Designing a minibinder for a Nocardia tail assembly chaperone

The target is a tail assembly chaperone from Nocardia, and the sequence shown may be just one domain of it.

Target sequence: MAAKKVAKPVSRWEALKREAKKNYSAPDPYVFDGANPPVEITAPDTLERSLALASMLDSRGGIAIRDMEPMILALVGRDAFPVVWDAIRDEPVDVAMALIDDINRHFDAVPDAGADDLPGGESAS

The site is a group of helices together with the loop from target L57 to I65. The binder, 93 residues long, meets it with an N-terminal loop and three helices.

Starting design: DDDDFIYGLLYSLLSARTLRVMYETLKKLREIAKRNIDNGINPGANRRLYNELSRLIRKVERARRMKKKYPAKELRRRTIRVIKRYLRRRRRR

Predicted starting complex, target first:
């Protein structure tokens, strides 16, 4: 006789998220050690950060220099931005560029665990 | 204008991974808009959304091509040079 199942510990919303993310694995964060304690910068994979970055692209696929601050906000995320910005805002532009390059190198070096599947994967269609 | 000239260099500062995530996110959103159109759900608004997403997808495709065309160190050096020129011009003029 089939035993009564353990009570469902997850909501319908949680179950939906788990299924949608079944093939997604977040990369290791970049650790910004220009602060004490160090701040973690997650990959900009969320809907908000991805759309913000895409919306800044102009007709040529570039980003205007005047949008550099909001670009950095989307790149490092809301939690890390105040700390990162305070570290770079009074330095020569070379410092900001070196940091951006280091963050990009980090995420390009991490094995792409979701190369074919992003949040909201296509396996159900 | 200086802003117009400079725009194209900054897209190279996004990682290849970030551009791919942006691309795939936009394509998924466009598919949803397509399904809504096909199902008669707000078809005028969803057609406009579909067209705007297509425009953004093309912008991301251009950025991905540019990033493949040049070595990353070269793009960074070019970008720094252009930004410094822009900042000097704004300070003086």
């Amino acid at each position: 006789m089939a035993a009564k199942k353990v009570a469902k510990p997850v909501s319908r919303w949680e179950a939906l998220k788990r299924e949608a993310k079944k093939n997604y694995s977040a990369p290791d964060p970049y650790v910004f050690d220009g602060a004490n304690p160090p701040v973690e910068i997650t990959a900009p994979d969320t809907l908000e950060r991805s759309l913000a970055l895409a919306s800044m692209l102009d007709s040529r696929g570039g980003i205007a220099i005047r949008d550099m601050e909001p670009m950095i906000l989307a790149l490092v995320g809301r939690d890390a931005f105040p700390v990162v910005w305070d570290a770079i805002r009074d330095e020569p532009v070379d410092v900001a560029m070196a940091l951006i390059d280091d963050i990009n190198r980090h995420f390009d070096a991490v094995p792409d665990a979701g190369a074919d599947d992003l949040p909201g994967g296509e396996s159900a269609s | 204008d200086d802003d117009d000239f400079i725009y194209g260099l900054l897209y190279s500062l996004l990682s290849a991974r970030t551009l791919r995530v942006m691309y795939e996110t936009l394509k998924k959103l466009r598919e949803i808009a397509k399904r809504n159109i096909d199902n008669g759900i707000n078809p005028g608004a969803n057609r406009r959304l579909y067209n705007e997403l297509s425009r953004l997808i093309r912008k991301v495709e251009r950025a991905r091509r540019m990033k493949k065309k040049y070595p990353a160190k070269e793009l960074r050096r070019r970008t720094i040079r252009v930004i410094k020129r822009y900042l000097r011009r704004r300070r003086r003029r």

Every structure here is computed, and every verdict on binding is drawn from those models, not from measurement. Each round edits the parent sequence, meaning the best design so far, and is judged against it.

1. What does K59H do in the binder's second helix, where the lysine lies against target L57, D58 and S59 and hydrogen-bonds to the L57 backbone? The variant is predicted to bind far more weakly and is dropped. It has no reliable pose from which to read contacts, but histidine may be too short and stiff to reach that backbone.

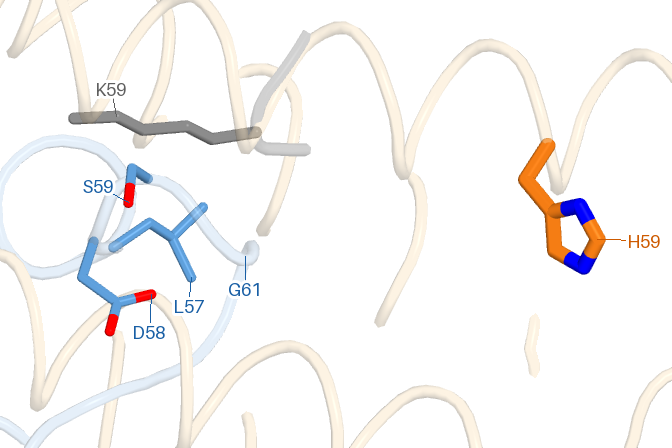
Binder edit K59H laid onto the parent's pose near target L57, D58 and S59, with the old side chain gray, the new one orange and target residues blue. In every panel, a dashed line is a polar contact in that particular model; the discussion ignores those that don't recur across predictions.

2. How does L10F fare in the binder's loop, where leucine rests on target I63 and I65? Binding is predicted to be weaker, so the leucine stays. The ring touches target L57 and I63 but leaves I65, while binder K59 and R62 lose their hydrogen bonds to the target's backbone. The extra bulk probably disturbs how the binder sits on the target's loop.

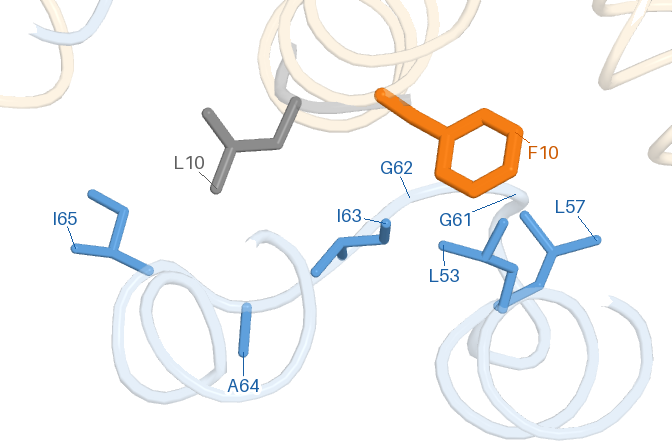
Binder edit L10F with target L57, I63 and I65.

3. What comes of L9Y, at a binder loop position with no steady hold on the target? Predicted binding is about the same, and the parent sequence stands. Tyrosine finds no lasting partner either, which may explain the indifference, although binder L29 slips off target L51.

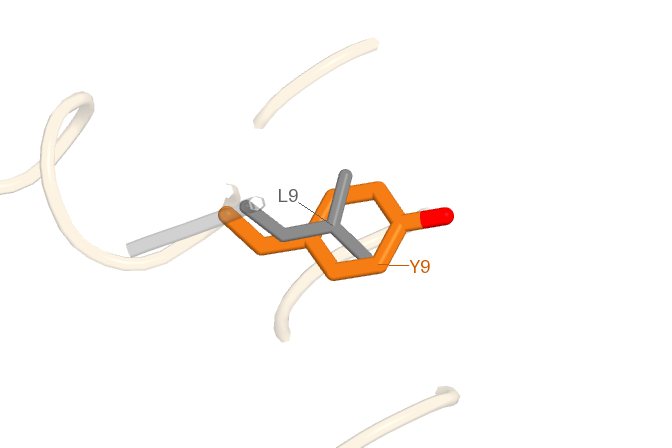
Binder edit L9Y, with no target residue near enough to draw.

4. What happens with S15Y, where the serine just before the binder's first helix sits against target N104? This design is predicted to bind much more weakly and is set aside. The model cannot place it with confidence. A plausible reason is that the binder passes too close to the target's helix here to fit an aromatic ring.

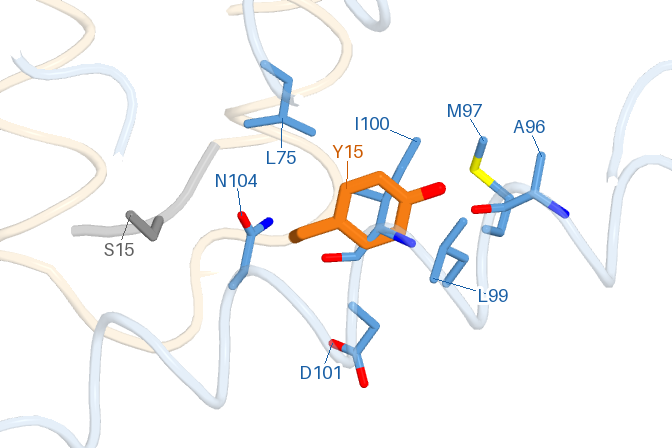
Binder edit S15Y laid onto the parent's pose near target I100, D101 and N104.

5. How does the binder's loop respond to I6P, which replaces an isoleucine that only grazes target I65? The variant is predicted to bind more tightly and becomes the parent sequence. Proline packs against target R60, as binder Y11 now does, and the backbone of binder D3 hydrogen-bonds to that arginine. Binder L9 gains target D58, while the L10 side chain leaves target I63. Proline restricts the backbone, so it may hold the loop in a shape that suits the target.

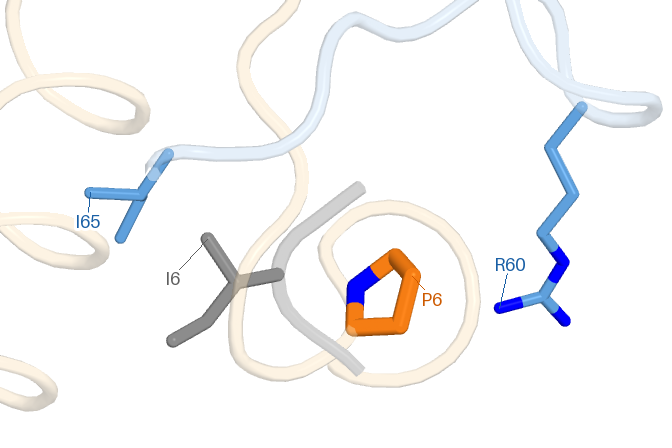
Binder edit I6P with target R60 and I65.

6. What does L10F do with P6 in place, now that binder L10 packs on target I65 and shares a backbone hydrogen bond with target I63? Again it is predicted to bind more weakly, and it is not kept. Phenylalanine touches both isoleucines, but the backbone bond goes, and binder D3, P6 and L9 all let go of target R60. The ring seems to push the loop out of line.

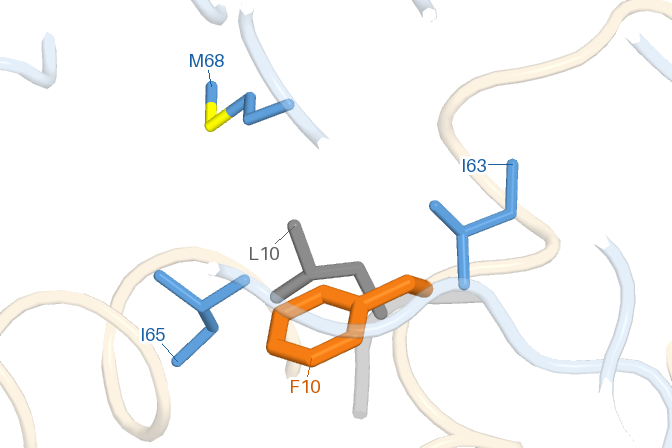
Binder edit L10F with target I63, I65 and M68.

7. Does V21I matter in the binder's first helix, where valine leans on target D45? Predicted binding hardly moves, so valine remains. Isoleucine only brushes target D45 and S50, and these polar neighbours probably offer little reward for an extra carbon.

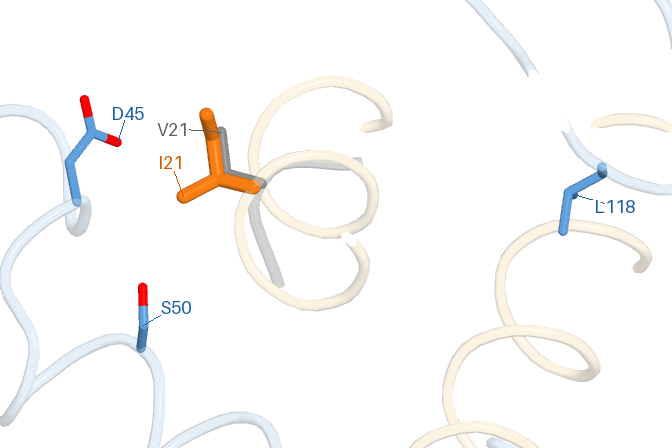
Binder edit V21I with target D45 and S50.

8. How does S15Y fare in this parent sequence, where the binder's serine both touches target N104 and hydrogen-bonds to it through the backbone? Once more the design is predicted to bind far more weakly and is discarded. No dependable pose emerges. The same result in two backgrounds supports the idea that space here is tight.

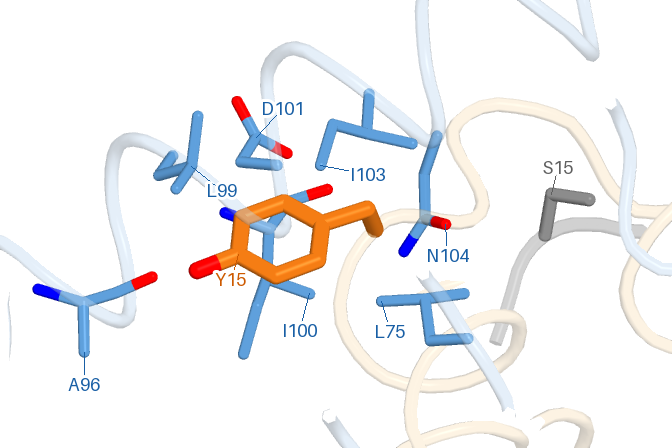
Binder edit S15Y laid onto the parent's pose near target I100, I103 and N104.

9. What follows from R62V in the binder's second helix, where arginine lies against target R60 and G61? The variant is predicted to bind about as tightly as before and is not adopted. Valine keeps both contacts, though binder D3 and Y11 lose target R60. The arginine's length and charge appear dispensable in this parent sequence.

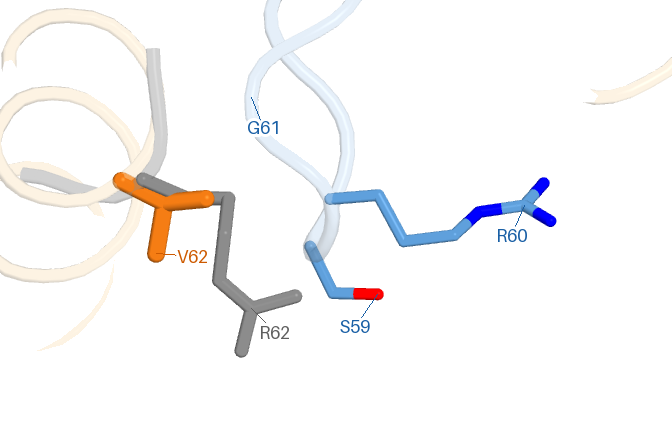
Binder edit R62V with target S59, R60 and G61.

10. What about L10A, which trims the binder leucine that packs on target I65 and pairs its backbone with target I63? Predicted binding is much weaker, and leucine is retained. Alanine touches target G62 and I63, but the backbone bond is lost, as is the one between binder G8 and target I65. Binder L9 leaves target D58 and R60, and binder R76 comes near the like charge of target R105. Taken with L10F, this suggests that leucine is the size that keeps the two loops aligned.

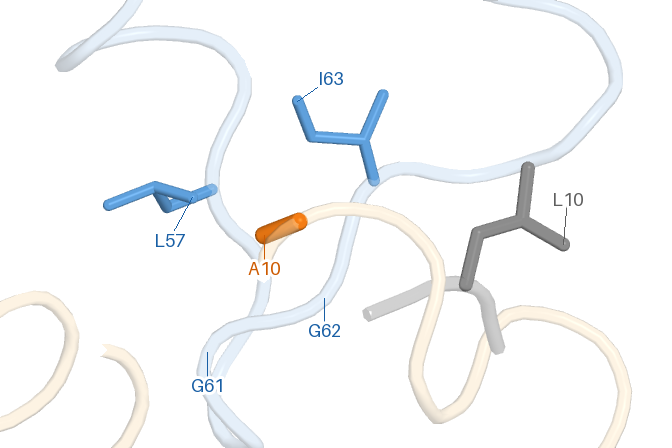
Binder edit L10A, with the old binder laid onto the new pose, near target L57, G62 and I63.

11. What is the effect of L9F, given that binder L9 now nestles against target D58, R60 and A64? The design is predicted to bind more weakly and goes no further. Phenylalanine makes no steady contact, and binder D3 loses its hydrogen bond to target R60. A flat, rigid ring may fit this spot less well than a branched chain.

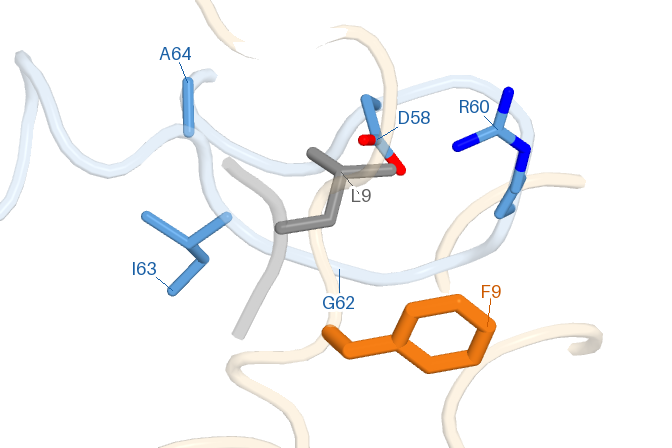
Binder edit L9F with target D58, R60 and A64.

12. How does L56F play out in the binder's second helix, where leucine just skims target A54 and S55? Binding is predicted to be far weaker, so the edit is dropped. There is no trustworthy pose, and the leucine's light contacts do not explain so large a loss. The ring might crowd the target or upset the binder's own packing.

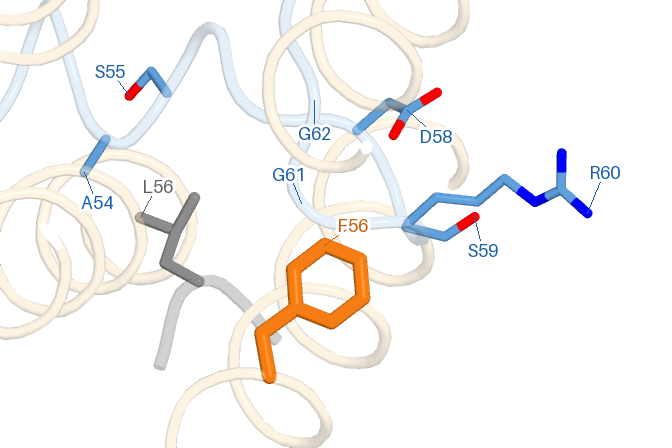
Binder edit L56F laid onto the parent's pose near target A54, S55 and D58.

13. What does R76M bring to the binder's third helix, where arginine rests on target D101? This variant is predicted to bind more tightly and takes over as the parent sequence. Methionine keeps D101 and adds target M97. Elsewhere, binder L10 gains target M68 and binder Y11 loses target R60. The arginine's salt bridge to D101, seen in the starting design, had already lapsed, so a flexible nonpolar chain probably makes better use of the surface beside M97.

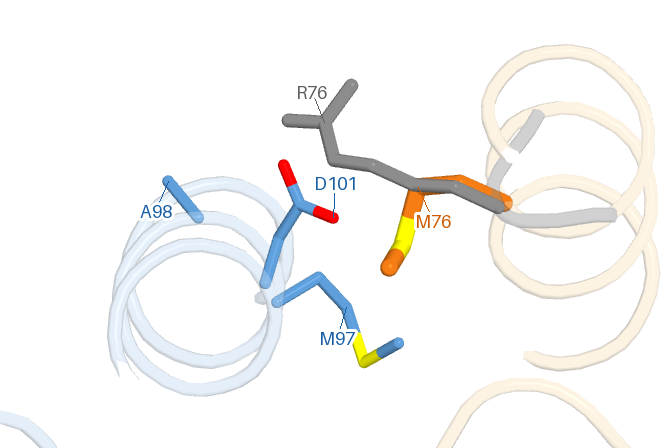
Binder edit R76M with target M97, A98 and D101.

14. Where does L14F lead, at a binder loop leucine that sits on target L53 and I63? The design is predicted to bind much more weakly, and leucine stays. The ring keeps both partners and reaches target M71, but binder R17 comes away from target F107. An added contact need not be a gain: the larger residue may displace the start of the binder's first helix.

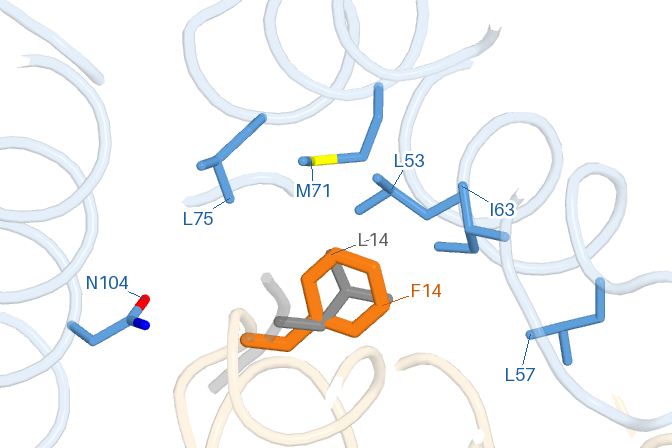
Binder edit L14F with target L53, I63 and M71.

15. What results from S12P, where the backbone of the binder's loop serine hydrogen-bonds to target N104? Weaker binding is predicted, and the serine is kept. Proline loses that bond and only grazes target G61, while binder P6 leaves target R60 and binder Y11 leaves target G61 and G62. With a constrained backbone and no amide hydrogen, proline probably cannot follow the loop's path here.

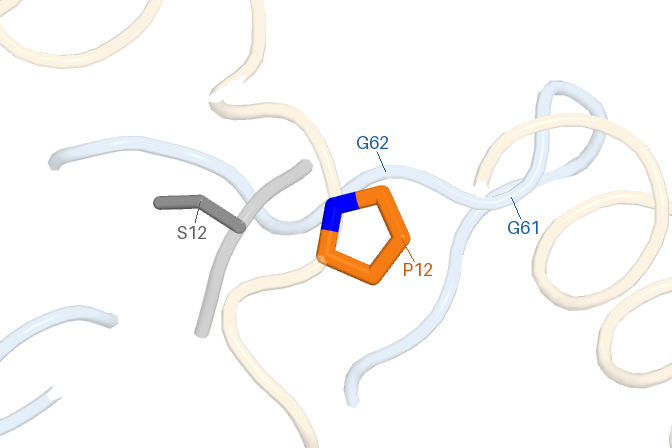
Binder edit S12P, with the old binder laid onto the new pose, near target G61 and G62.

16. Does T79S make a difference in the binder's third helix, where threonine is in faint contact with target M97? Predicted binding is essentially unchanged, and so the parent sequence stands. Serine touches M97 just as lightly, suggesting that the missing methyl group did little. Binder Y11 gains a hydrogen bond to the backbone of target R60, and binder V82 meets target I65, without evident benefit.

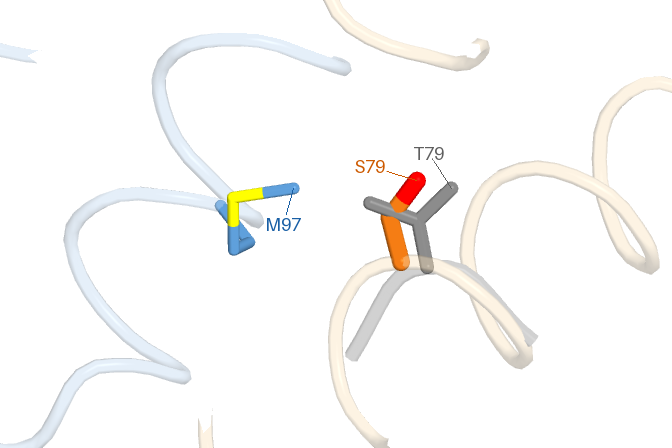
Binder edit T79S with target M97.

17. How does L9Y do when binder L9 is seated on target D58, R60 and A64? This time it is predicted to bind more weakly, and it is left behind. Tyrosine holds D58 and A64 but not R60, and binder L13 loses target I63. The same edit was neutral in round 3, probably because the position then had no steady contacts to lose.

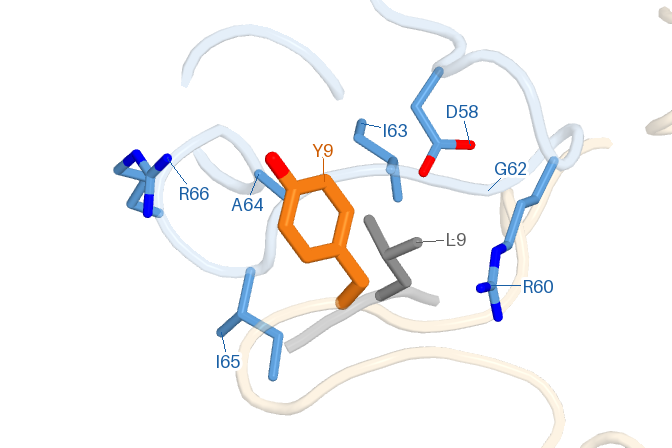
Binder edit L9Y with target D58, R60 and A64.

18. What does L14M do to the binder leucine that lies on target L53 and I63? The variant is predicted to bind more weakly and is not carried forward. Methionine keeps both and adds target L57, and binder Y11 regains target R60, but binder L13 comes off target I63. Since phenylalanine also lost ground, leucine's compact, branched shape seems to matter beyond its being nonpolar.

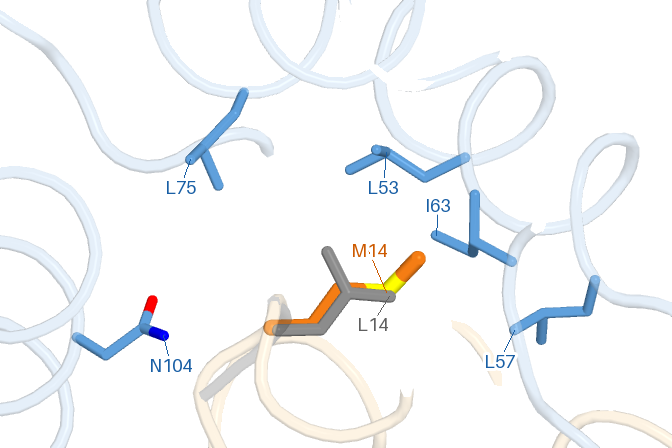
Binder edit L14M with target L53, L57 and I63.

19. What happens with K59L, replacing the binder lysine that runs along target L57, D58 and S59 and hydrogen-bonds to the L57 backbone? Predicted binding is far weaker, so lysine remains. Leucine cannot make that bond and only brushes target D58 and G61. The pose shifts: binder L10 gains target I63, but binder P6, G8 and L9 lose their holds on target R60, I65 and D58 respectively. As with histidine, the likely shortfall is a long chain whose tip can donate a hydrogen bond.

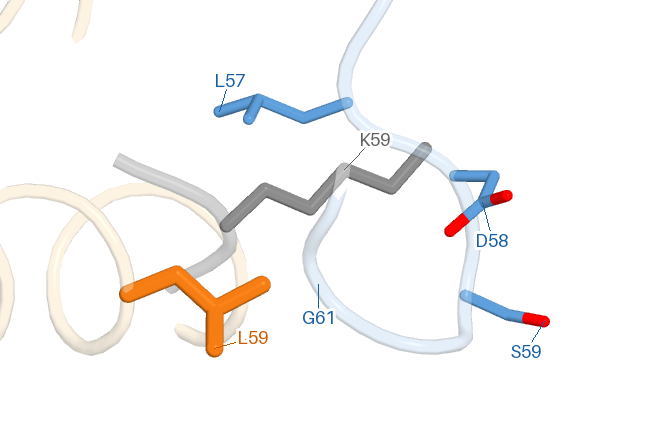
Binder edit K59L with target L57, D58, S59 and G61.

The best design overall carries I6P+R76M. It is predicted to bind far more tightly than the starting design, and its interface is modelled with confidence.

Final design: DDDDFPYGLLYSLLSARTLRVMYETLKKLREIAKRNIDNGINPGANRRLYNELSRLIRKVERARRMKKKYPAKELMRRTIRVIKRYLRRRRRR

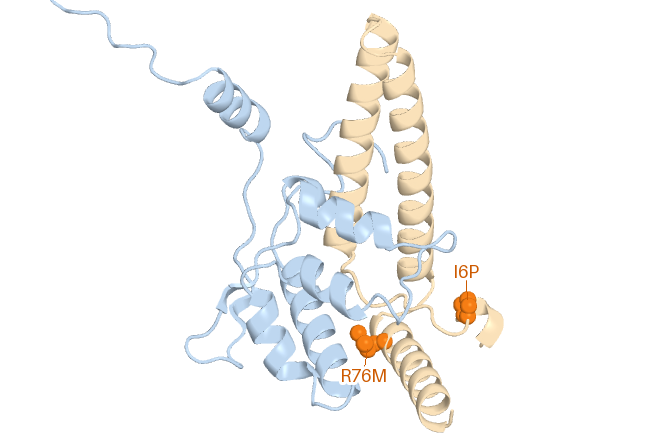
The whole final complex, with the target pale blue, the binder pale orange and the side chains changed by I6P+R76M as orange spheres.

What, then, does this target want from a binder? The predictions favor a loop that follows the target's own, with the backbones of binder G8 and L10 bonded to target I65 and I63, and those of binder S12, L13 and S15 bonded to target N104. They favor proline at binder position 6, against target R60, and leucine at 9, 10 and 14, where every substitute tried in a seated position is predicted to bind more weakly. Serine suits the close approach at binder position 15.

On the binder's helices, the predictions favor lysine at 59, reaching the backbone of target L57, and methionine at 76, beside target M97. Binder I80 and I83 also cover M97, while binder R17 and K84 form salt bridges with target D45 and D94, though no edit tests these residues. Binder positions 21, 62 and 79 accept the substitutes tried with little predicted change.

The predictions argue against aromatic rings at binder positions 9, 10, 14, 15 and 56, alanine at 10, proline at 12, methionine at 14, and histidine or leucine at 59. Across the site, they favor side chains that preserve the close fit of the two loops over those that simply reach more of the target.